Q: The target is an HMA domain-containing protein from a Verrucomicrobiota bacterium: MDDEAKNLSGAEEYVSLSIEITKPIDPKTEKNIREAVEKADGILDDSLHLTEKTITICYDPVRLGKDEVVNLLKQAGAEFDSVQADRAPLL

The starting antibody Fv, with heavy (HC) and light (LC) chains each numbered sequentially, is: VH: DVQLQESGPSLVKPSQTLSLTCSVTGDSITSSYWSWIRKFPGNRLEYMGYVDYDGDAYYNPSLKSRISITRDTSKNQYYLDLNSVTTEDTATYYCANGFLSYWGQGTLVTVSA VL: DIVLTQSPATLSVTPGNSVSLSCRASQSVRKSLHWYQQKSHESPRLLIKYATTLASGIPSRFRGRGRGTRFRLSINSVETEDFGMYFCQQRYDLPYTFGGGTKLEIK

Structure prediction before any mutation:
Amino acid sequence: MDDEAKNLSGAEEYVSLSIEITKPIDPKTEKNIREAVEKADGILDDSLHLTEKTITICYDPVRLGKDEVVNLLKQAGAEFDSVQADRAPLL
Amino acid sequence: DVQLQESGPSLVKPSQTLSLTCSVTGDSITSSYWSWIRKFPGNRLEYMGYVDYDGDAYYNPSLKSRISITRDTSKNQYYLDLNSVTTEDTATYYCANGFLSYWGQGTLVTVSA
Amino acid sequence: DIVLTQSPATLSVTPGNSVSLSCRASQSVRKSLHWYQQKSHESPRLLIKYATTLASGIPSRFRGRGRGTRFRLSINSVETEDFGMYFCQQRYDLPYTFGGGTKLEIK
Repeated sequence: MDDEAKNLSGAEEYVSLSIEITKPIDPKTEKNIREAVEKADGILDDSLHLTEKTITICYDPVRLGKDEVVNLLKQAGAEFDSVQADRAPLL
Repeated sequence: DVQLQESGPSLVKPSQTLSLTCSVTGDSITSSYWSWIRKFPGNRLEYMGYVDYDGDAYYNPSLKSRISITRDTSKNQYYLDLNSVTTEDTATYYCANGFLSYWGQGTLVTVSA
Repeated sequence: DIVLTQSPATLSVTPGNSVSLSCRASQSVRKSLHWYQQKSHESPRLLIKYATTLASGIPSRFRGRGRGTRFRLSINSVETEDFGMYFCQQRYDLPYTFGGGTKLEIK
């Protein structure tokens, strides 16, 4: 099934946002990000993952736009220039 | 890749200050936050604290009045000072990056009269 | 402090068999539960991050499961290099804490 061509019968989609950070995140900033994400309607539960260089997060594109998620992360203290968004089906 | 190496004395007397150095190679110390962890006899691990890339520190409340973690960005090193040690501070001390994915080899410090 | 309780304390296994190790948290850590291996005279080695994600260079026979307060590490077809200590670790809230460990030893 083509995700763009179909309103998926029995399936929903989410966006997986991949971010290369430009400033390392300390534990206090990580907590601020986690708390902001947990309060936001439309972020998939437990989808926030950090590495030394990246943030990955998943959201429901019906409830949130990419710019809203980007702003939420930046306001919580993340620093980055660009993001990559990929679509994937929910199960 | 990032490499970490602990250095310092292996024997410290009670009431003295335990001082260790972690030398970081393969990345700048300003690219992460950096941790100290210790492992007691009997395999119990304790997270001691960190210094962040801005030079601010966090200390485990169990150690707060005795611990200091500092850094020298020009040497690409960070440091542990633990004051007023007792025999209960005998442990293997590790330095590690903030996400605990890179660890030093560890250095055994014995506190004994 | 978030307490992590690992069981069993010791697990004896014949190479080629599979094992499962348990870690229980005193409160939810979501998926911020990580697994380490430590062999004699070595530093800890990260195996699993965020409960289920294999760390770089770790064999696929290792698998993590769980979220919230209950977590497991599975090793399919244990190899001789797998014997040693296994620790779970939470990075959900400071201070970060470790479990008491499970020793995996030859039967």

A: All structures and outcomes here come from a model's predictions, not from measurements.

Q: What happens with arginine in place of HC Tyr53 and lysine in place of LC Asp93?

A: Predicted affinity falls sharply. HC Tyr53 lies against target Lys23 and Pro24, and LC Asp93 forms a salt bridge with target Lys31. Both changes put positive charge near a lysine, so repulsion is plausible, though the variant has no reliable pose.

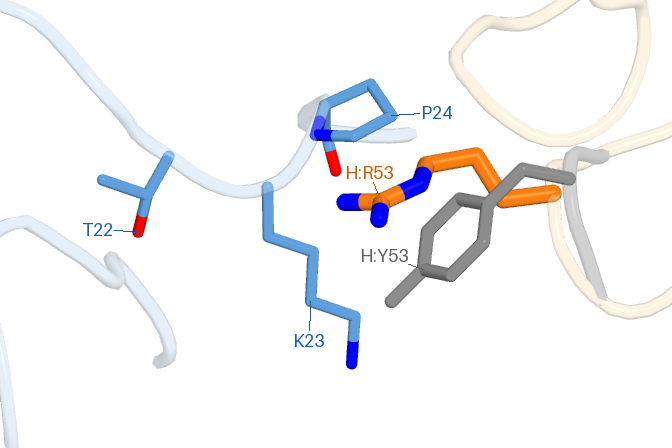
Arginine (orange) in place of HC Tyr53 (gray), overlaid on the parent pose, with target Thr22, Lys23 and Pro24 in blue. Dashes in these pictures mark polar contacts in a single prediction; only those that persist from model to model count as bonds in the text.

Q: And lysine in place of HC Ser32, in CDR-H1?

A: This is predicted to impair binding. The serine hydrogen-bonds to target Glu52. Lysine has a complementary charge but may be too long; the structure is too uncertain to tell.

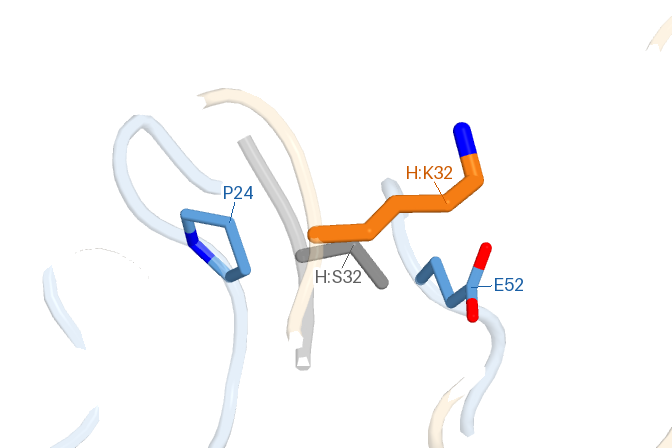
Lysine in place of HC Ser32, with target Pro24 and Glu52.

Q: What about glycine in place of LC Arg30 and lysine in place of LC Tyr92?

A: Predicted affinity falls. Glycine cannot keep the arginine's salt bridges to target Glu38 and Asp46, and lysine replaces a ring resting on target Arg34 with a like charge. No dependable pose emerges, and either change could be responsible.

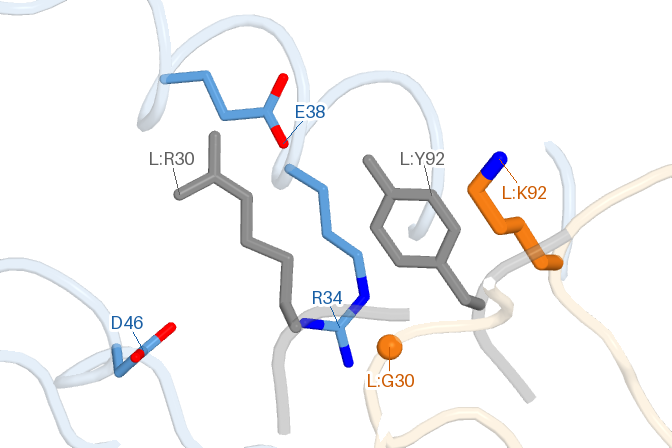
Glycine in place of LC Arg30 and lysine in place of LC Tyr92, with target Arg34, Glu38 and Asp46.

Q: Valine in place of LC Tyr96, in CDR-L3?

A: The variant is less likely to bind, by the model. Its placement is uncertain, but valine probably cannot reach target Pro27, which the tyrosine touches. Aromatic rings are good partners for proline.

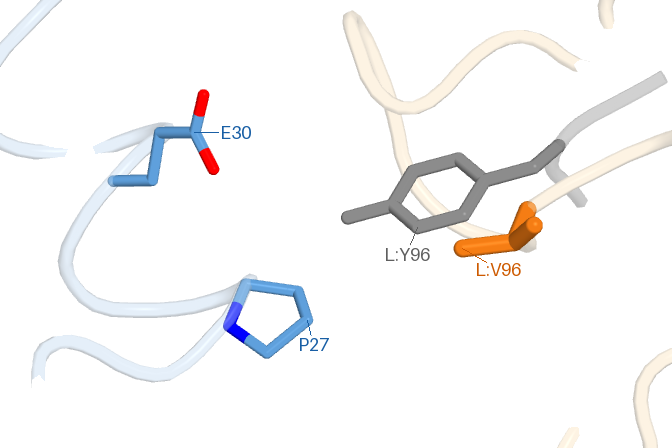
Valine in place of LC Tyr96, with target Pro27 and Glu30.

Q: How about glycine in place of both HC Ser101 and LC Tyr92?

A: Predicted affinity falls. The serine, in CDR-H3, has no consistent target contact, while the tyrosine leans on target Arg34. Lost packing or looser loops could explain it, but there is no clear pose to check.

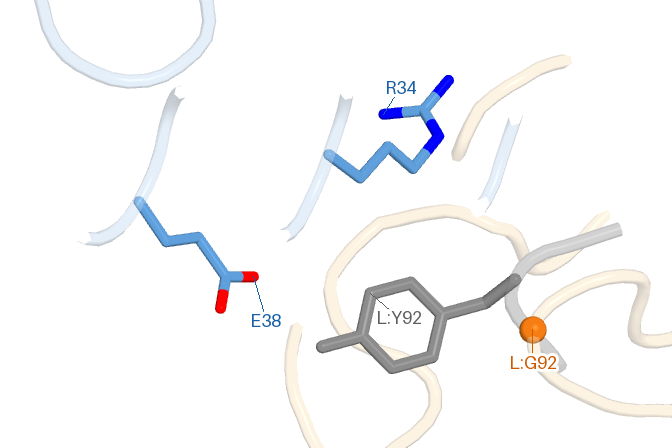
Glycine in place of LC Tyr92, with target Arg34 and Glu38.

Q: And just alanine in place of HC Ser101?

A: That is also predicted to impair binding. With no steady contact for the serine and no settled pose for the variant, the contacts don't explain why.

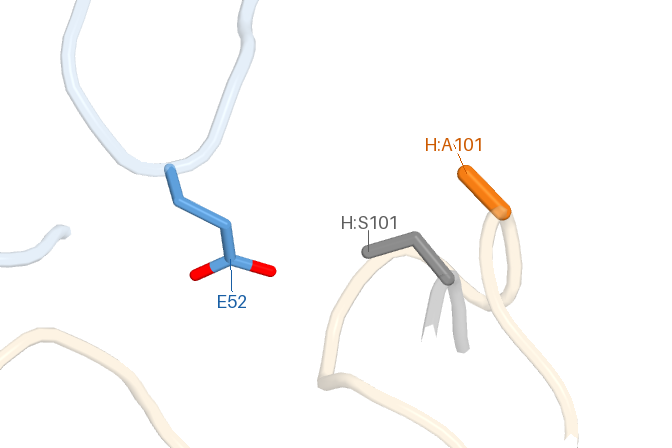
Alanine in place of HC Ser101, with target Glu52.

Q: What of alanine in place of HC Ser32 with arginine in place of HC Tyr53?

A: Predicted affinity falls steeply. Alanine lacks the hydroxyl that bonds to target Glu52, and arginine may again be repelled by target Lys23. The model cannot place this variant reliably.

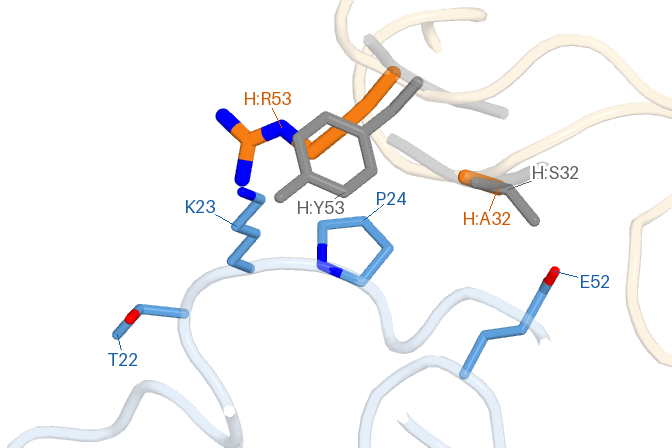
Arginine in place of HC Tyr53 and alanine in place of HC Ser32, with target Lys23, Pro24 and Glu52.

Q: Aspartate in place of HC Ser32, with serine in place of HC Asp52?

A: Predicted affinity rises, and this becomes the parent sequence. HC Asp52, in CDR-H2, sits near the likewise negative target Asp26; serine makes a hydrogen bond there instead, plausibly relieving repulsion. HC Asp32 rests against target Pro24.

The antibody also shifts, gaining salt bridges from HC Asp56 to target Lys28 and from LC Lys49 to target Glu52, while HC Asn97 loses its hydrogen bond to that glutamate. Neither change can take sole credit.

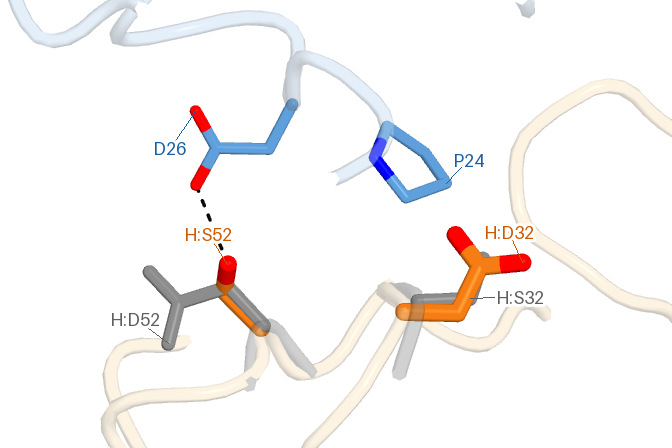
Aspartate in place of HC Ser32 and serine in place of HC Asp52, with target Pro24 and Asp26 and the old binder overlaid on the new pose.

Q: What about asparagine in place of HC Ser52 and lysine in place of LC Tyr92?

A: Predicted affinity is about unchanged, so the parent sequence stays. Asparagine keeps the hydrogen bond to target Asp26. The lysine finds no lasting partner, but the tyrosine only grazes target Arg34 in this parent, so there may be little to lose.

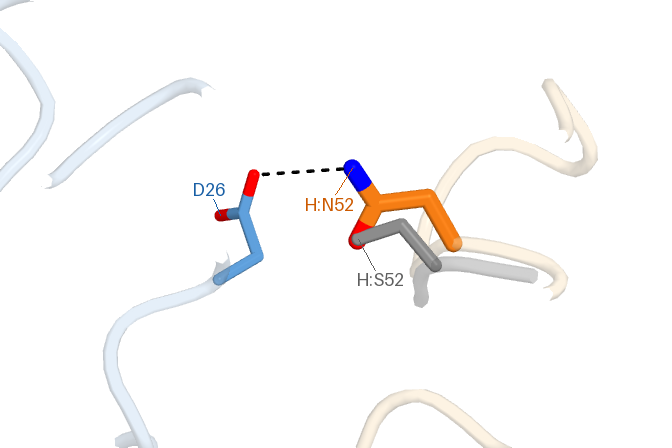
Asparagine in place of HC Ser52, with target Asp26.

Q: And tyrosine in place of LC Leu94?

A: By the model, this variant is less likely to bind. Both side chains contact target Pro27. HC Tyr50 gains hydrogen bonds, but HC Tyr53 loses one to the target Asp26 backbone, and HC Asp56 loses its salt bridge to target Lys28. The bulkier ring may disturb the neighbouring fit.

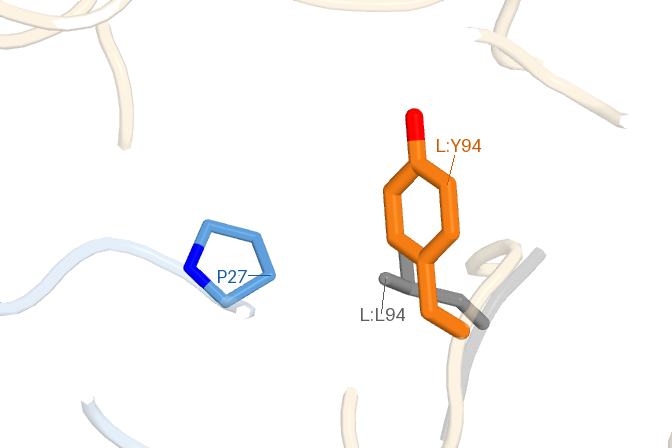
Tyrosine in place of LC Leu94, with target Pro27.

Q: How do phenylalanine in place of HC Ser31 and glycine in place of LC Arg30 fare?

A: They are predicted to improve binding, and both enter the parent sequence. Phenylalanine merely brushes target Pro24, and glycine gives up a salt bridge to target Asp46, so local contacts don't explain the gain. Elsewhere, HC Tyr53 regains its packing against target Pro24 and HC Asn97 its hydrogen bond to target Glu52, though the LC Lys49 salt bridge goes. The benefit may lie in this resettling.

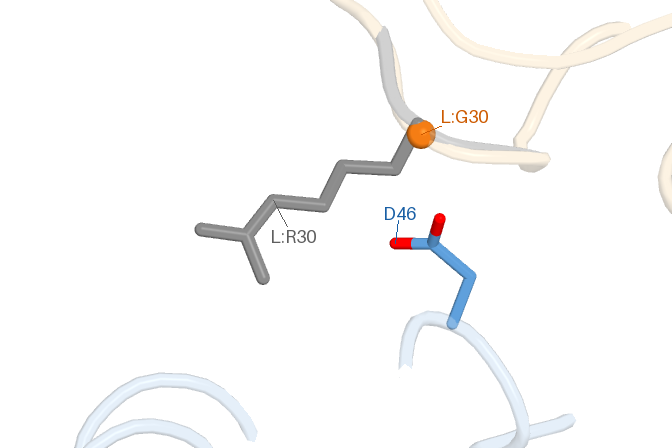
Glycine in place of LC Arg30, with target Asp46 and the old binder overlaid on the new pose.

Q: Arginine in place of LC Thr53, with lysine in place of LC Tyr92?

A: Predicted affinity falls a long way. The arginine adds only a glancing contact with target Thr51. In this parent, LC Tyr92 lies against target Arg34 and hydrogen-bonds to it through the backbone. Lysine keeps neither contact and the pose moves, so losing the tyrosine may cost more now.

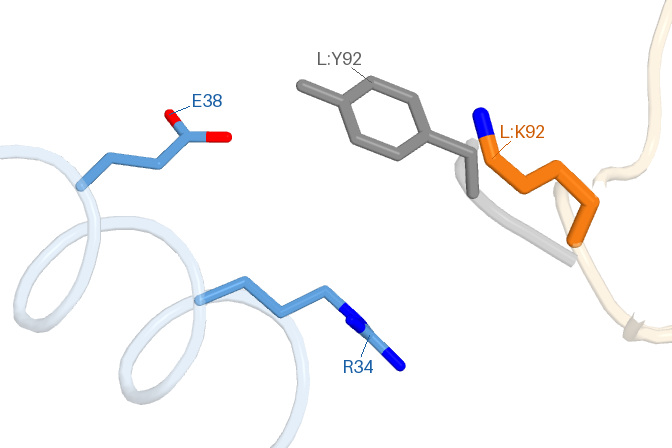
Lysine in place of LC Tyr92, with target Arg34 and Glu38.

Q: What about threonine in place of HC Asp56 and aspartate in place of LC Tyr92?

A: The model finds this variant much less likely to bind. Threonine cannot keep the salt bridge to target Lys28, and aspartate, despite complementing the charge of target Arg34, offers it no broad ring. Either loss may matter; the new pose is unresolved.

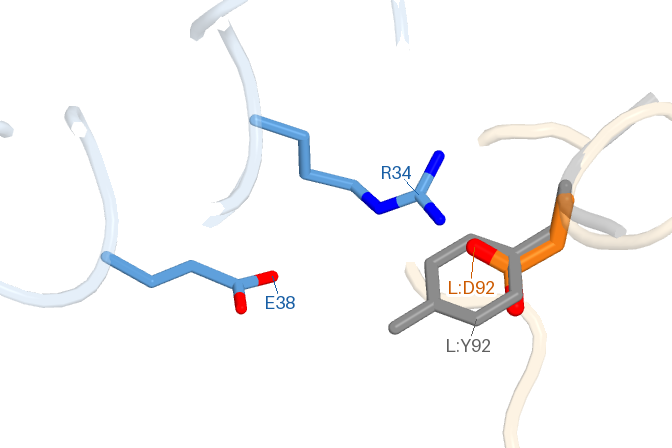
Aspartate in place of LC Tyr92, overlaid on the parent pose, with target Arg34 and Glu38.

Q: And asparagine in place of LC Gly30?

A: Predicted affinity falls sharply. Glycine hardly reaches target Asp46, whereas asparagine hydrogen-bonds to target Glu38, and HC Tyr53 trades a bond to the target Pro24 backbone for one to target Lys23. These contacts don't account for the drop, and an added hydrogen bond guarantees nothing.

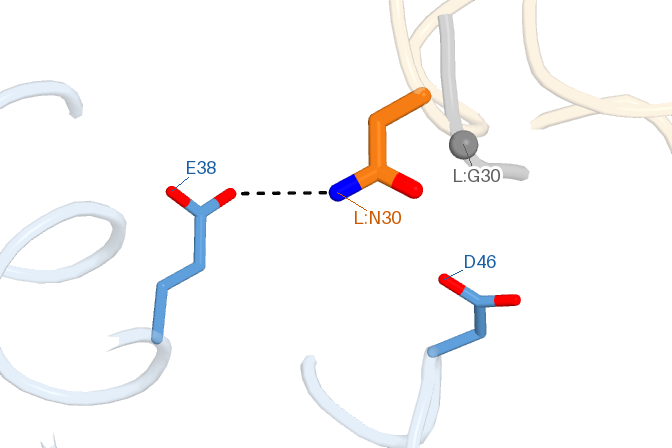
Asparagine in place of LC Gly30, with target Glu38 and Asp46.

Q: Lysine in place of HC Tyr53, with tyrosine in place of HC Asn97?

A: The pair is predicted to impair binding severely. Positive charge again lands near target Lys23, and a bulky ring replaces the asparagine bonded to target Glu52. Repulsion and crowding are both possible, with no trustworthy pose to distinguish them.

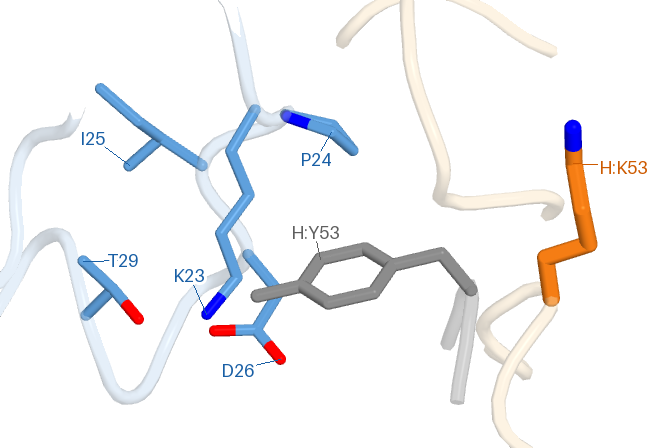
Lysine in place of HC Tyr53, overlaid on the parent pose, with target Lys23, Pro24 and Asp26.

Q: What does histidine in place of HC Tyr53 do?

A: Predicted affinity rises, making this the parent sequence. Tyrosine touches target Lys23, Pro24 and Asp26 and hydrogen-bonds to the proline's backbone; histidine keeps only the packing against that proline. A smaller, largely neutral ring may fit this loop more comfortably.

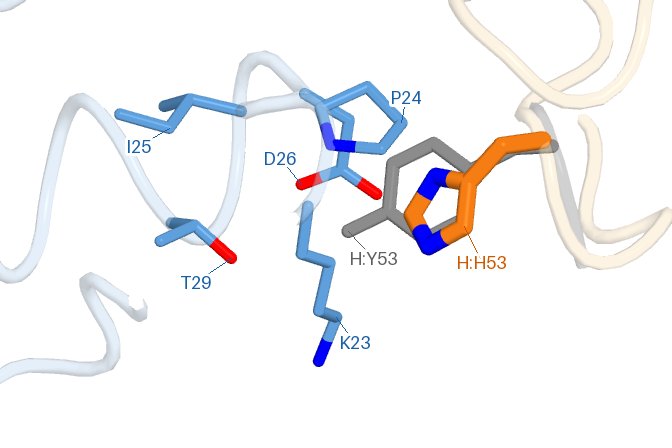
Histidine in place of HC Tyr53, with target Lys23, Pro24 and Asp26.

Q: How about glycine in place of LC Arg91 and alanine in place of LC Tyr96?

A: Binding becomes far less likely, by the model. Arginine and glycine both just skim target Glu30, but alanine loses the tyrosine's contact with target Pro27, and the antibody shifts. This agrees with the valine variant at LC position 96, although glycine may contribute.

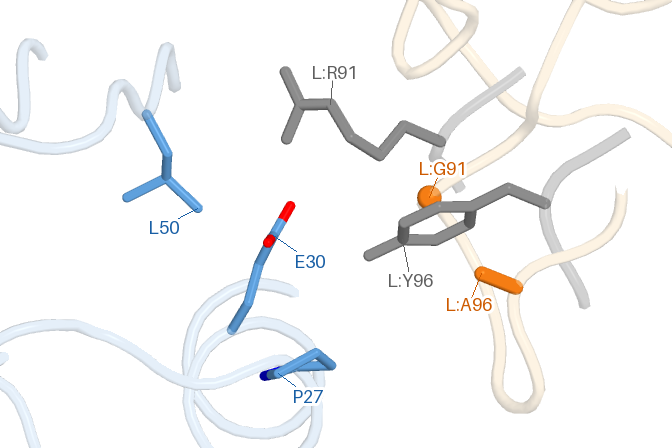
Glycine in place of LC Arg91 and alanine in place of LC Tyr96, with target Pro27, Glu30 and Leu50.

Q: And tyrosine in place of HC His53, with threonine in place of LC Tyr50?

A: Predicted affinity falls greatly. LC Tyr50 lies against target His49 and hydrogen-bonds to the backbone of target Leu50; the shorter threonine loses both holds on that strand. The restored HC tyrosine touches target Lys23 and Pro24, but is already less favored than histidine, so both changes probably contribute.

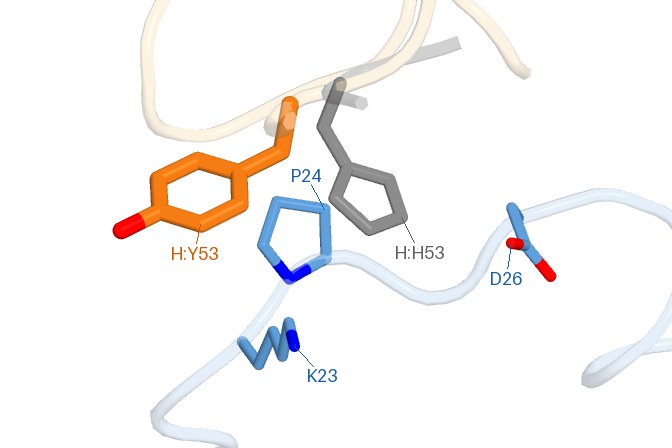
Tyrosine in place of HC His53, with target Lys23, Pro24 and Asp26.

Q: Which design is best overall?

A: The one carrying HC Phe31, Asp32, Ser52 and His53 with LC Gly30, whose predicted affinity is far above the start's: VH: DVQLQESGPSLVKPSQTLSLTCSVTGDSITFDYWSWIRKFPGNRLEYMGYVSHDGDAYYNPSLKSRISITRDTSKNQYYLDLNSVTTEDTATYYCANGFLSYWGQGTLVTVSA VL: DIVLTQSPATLSVTPGNSVSLSCRASQSVGKSLHWYQQKSHESPRLLIKYATTLASGIPSRFRGRGRGTRFRLSINSVETEDFGMYFCQQRYDLPYTFGGGTKLEIK

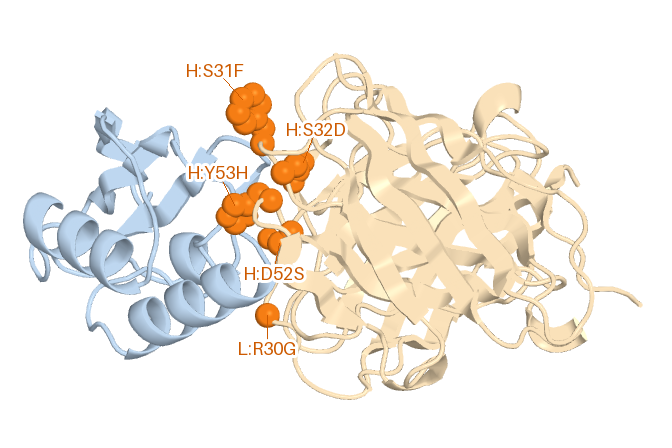
The final complex, with the target pale blue, the binder pale orange and side chains that differ from the start as orange spheres.

Q: What does this target want from a binder?

A: The predictions favor rings and nonpolar side chains around target Pro27, supplied by HC Tyr33 and Tyr50 and LC Leu94 and Tyr96. They also favor a compact ring at HC 53 against target Pro24, and tyrosines at LC 50 and 92 against target His49 and Arg34.

Neutral hydrogen-bond donors appear to suit target Asp26 and Glu52: HC Ser52 for the former, HC Asn97 and Ser101 for the latter. Salt bridges join HC Asp27 to target Lys53, LC Asp93 to target Lys31, and LC Arg67 to target Asp46.

The predictions argue against positive charge at HC 32 or 53, alanine at HC 101, a small side chain at LC 96, tyrosine at LC 94, and asparagine instead of glycine at LC 30.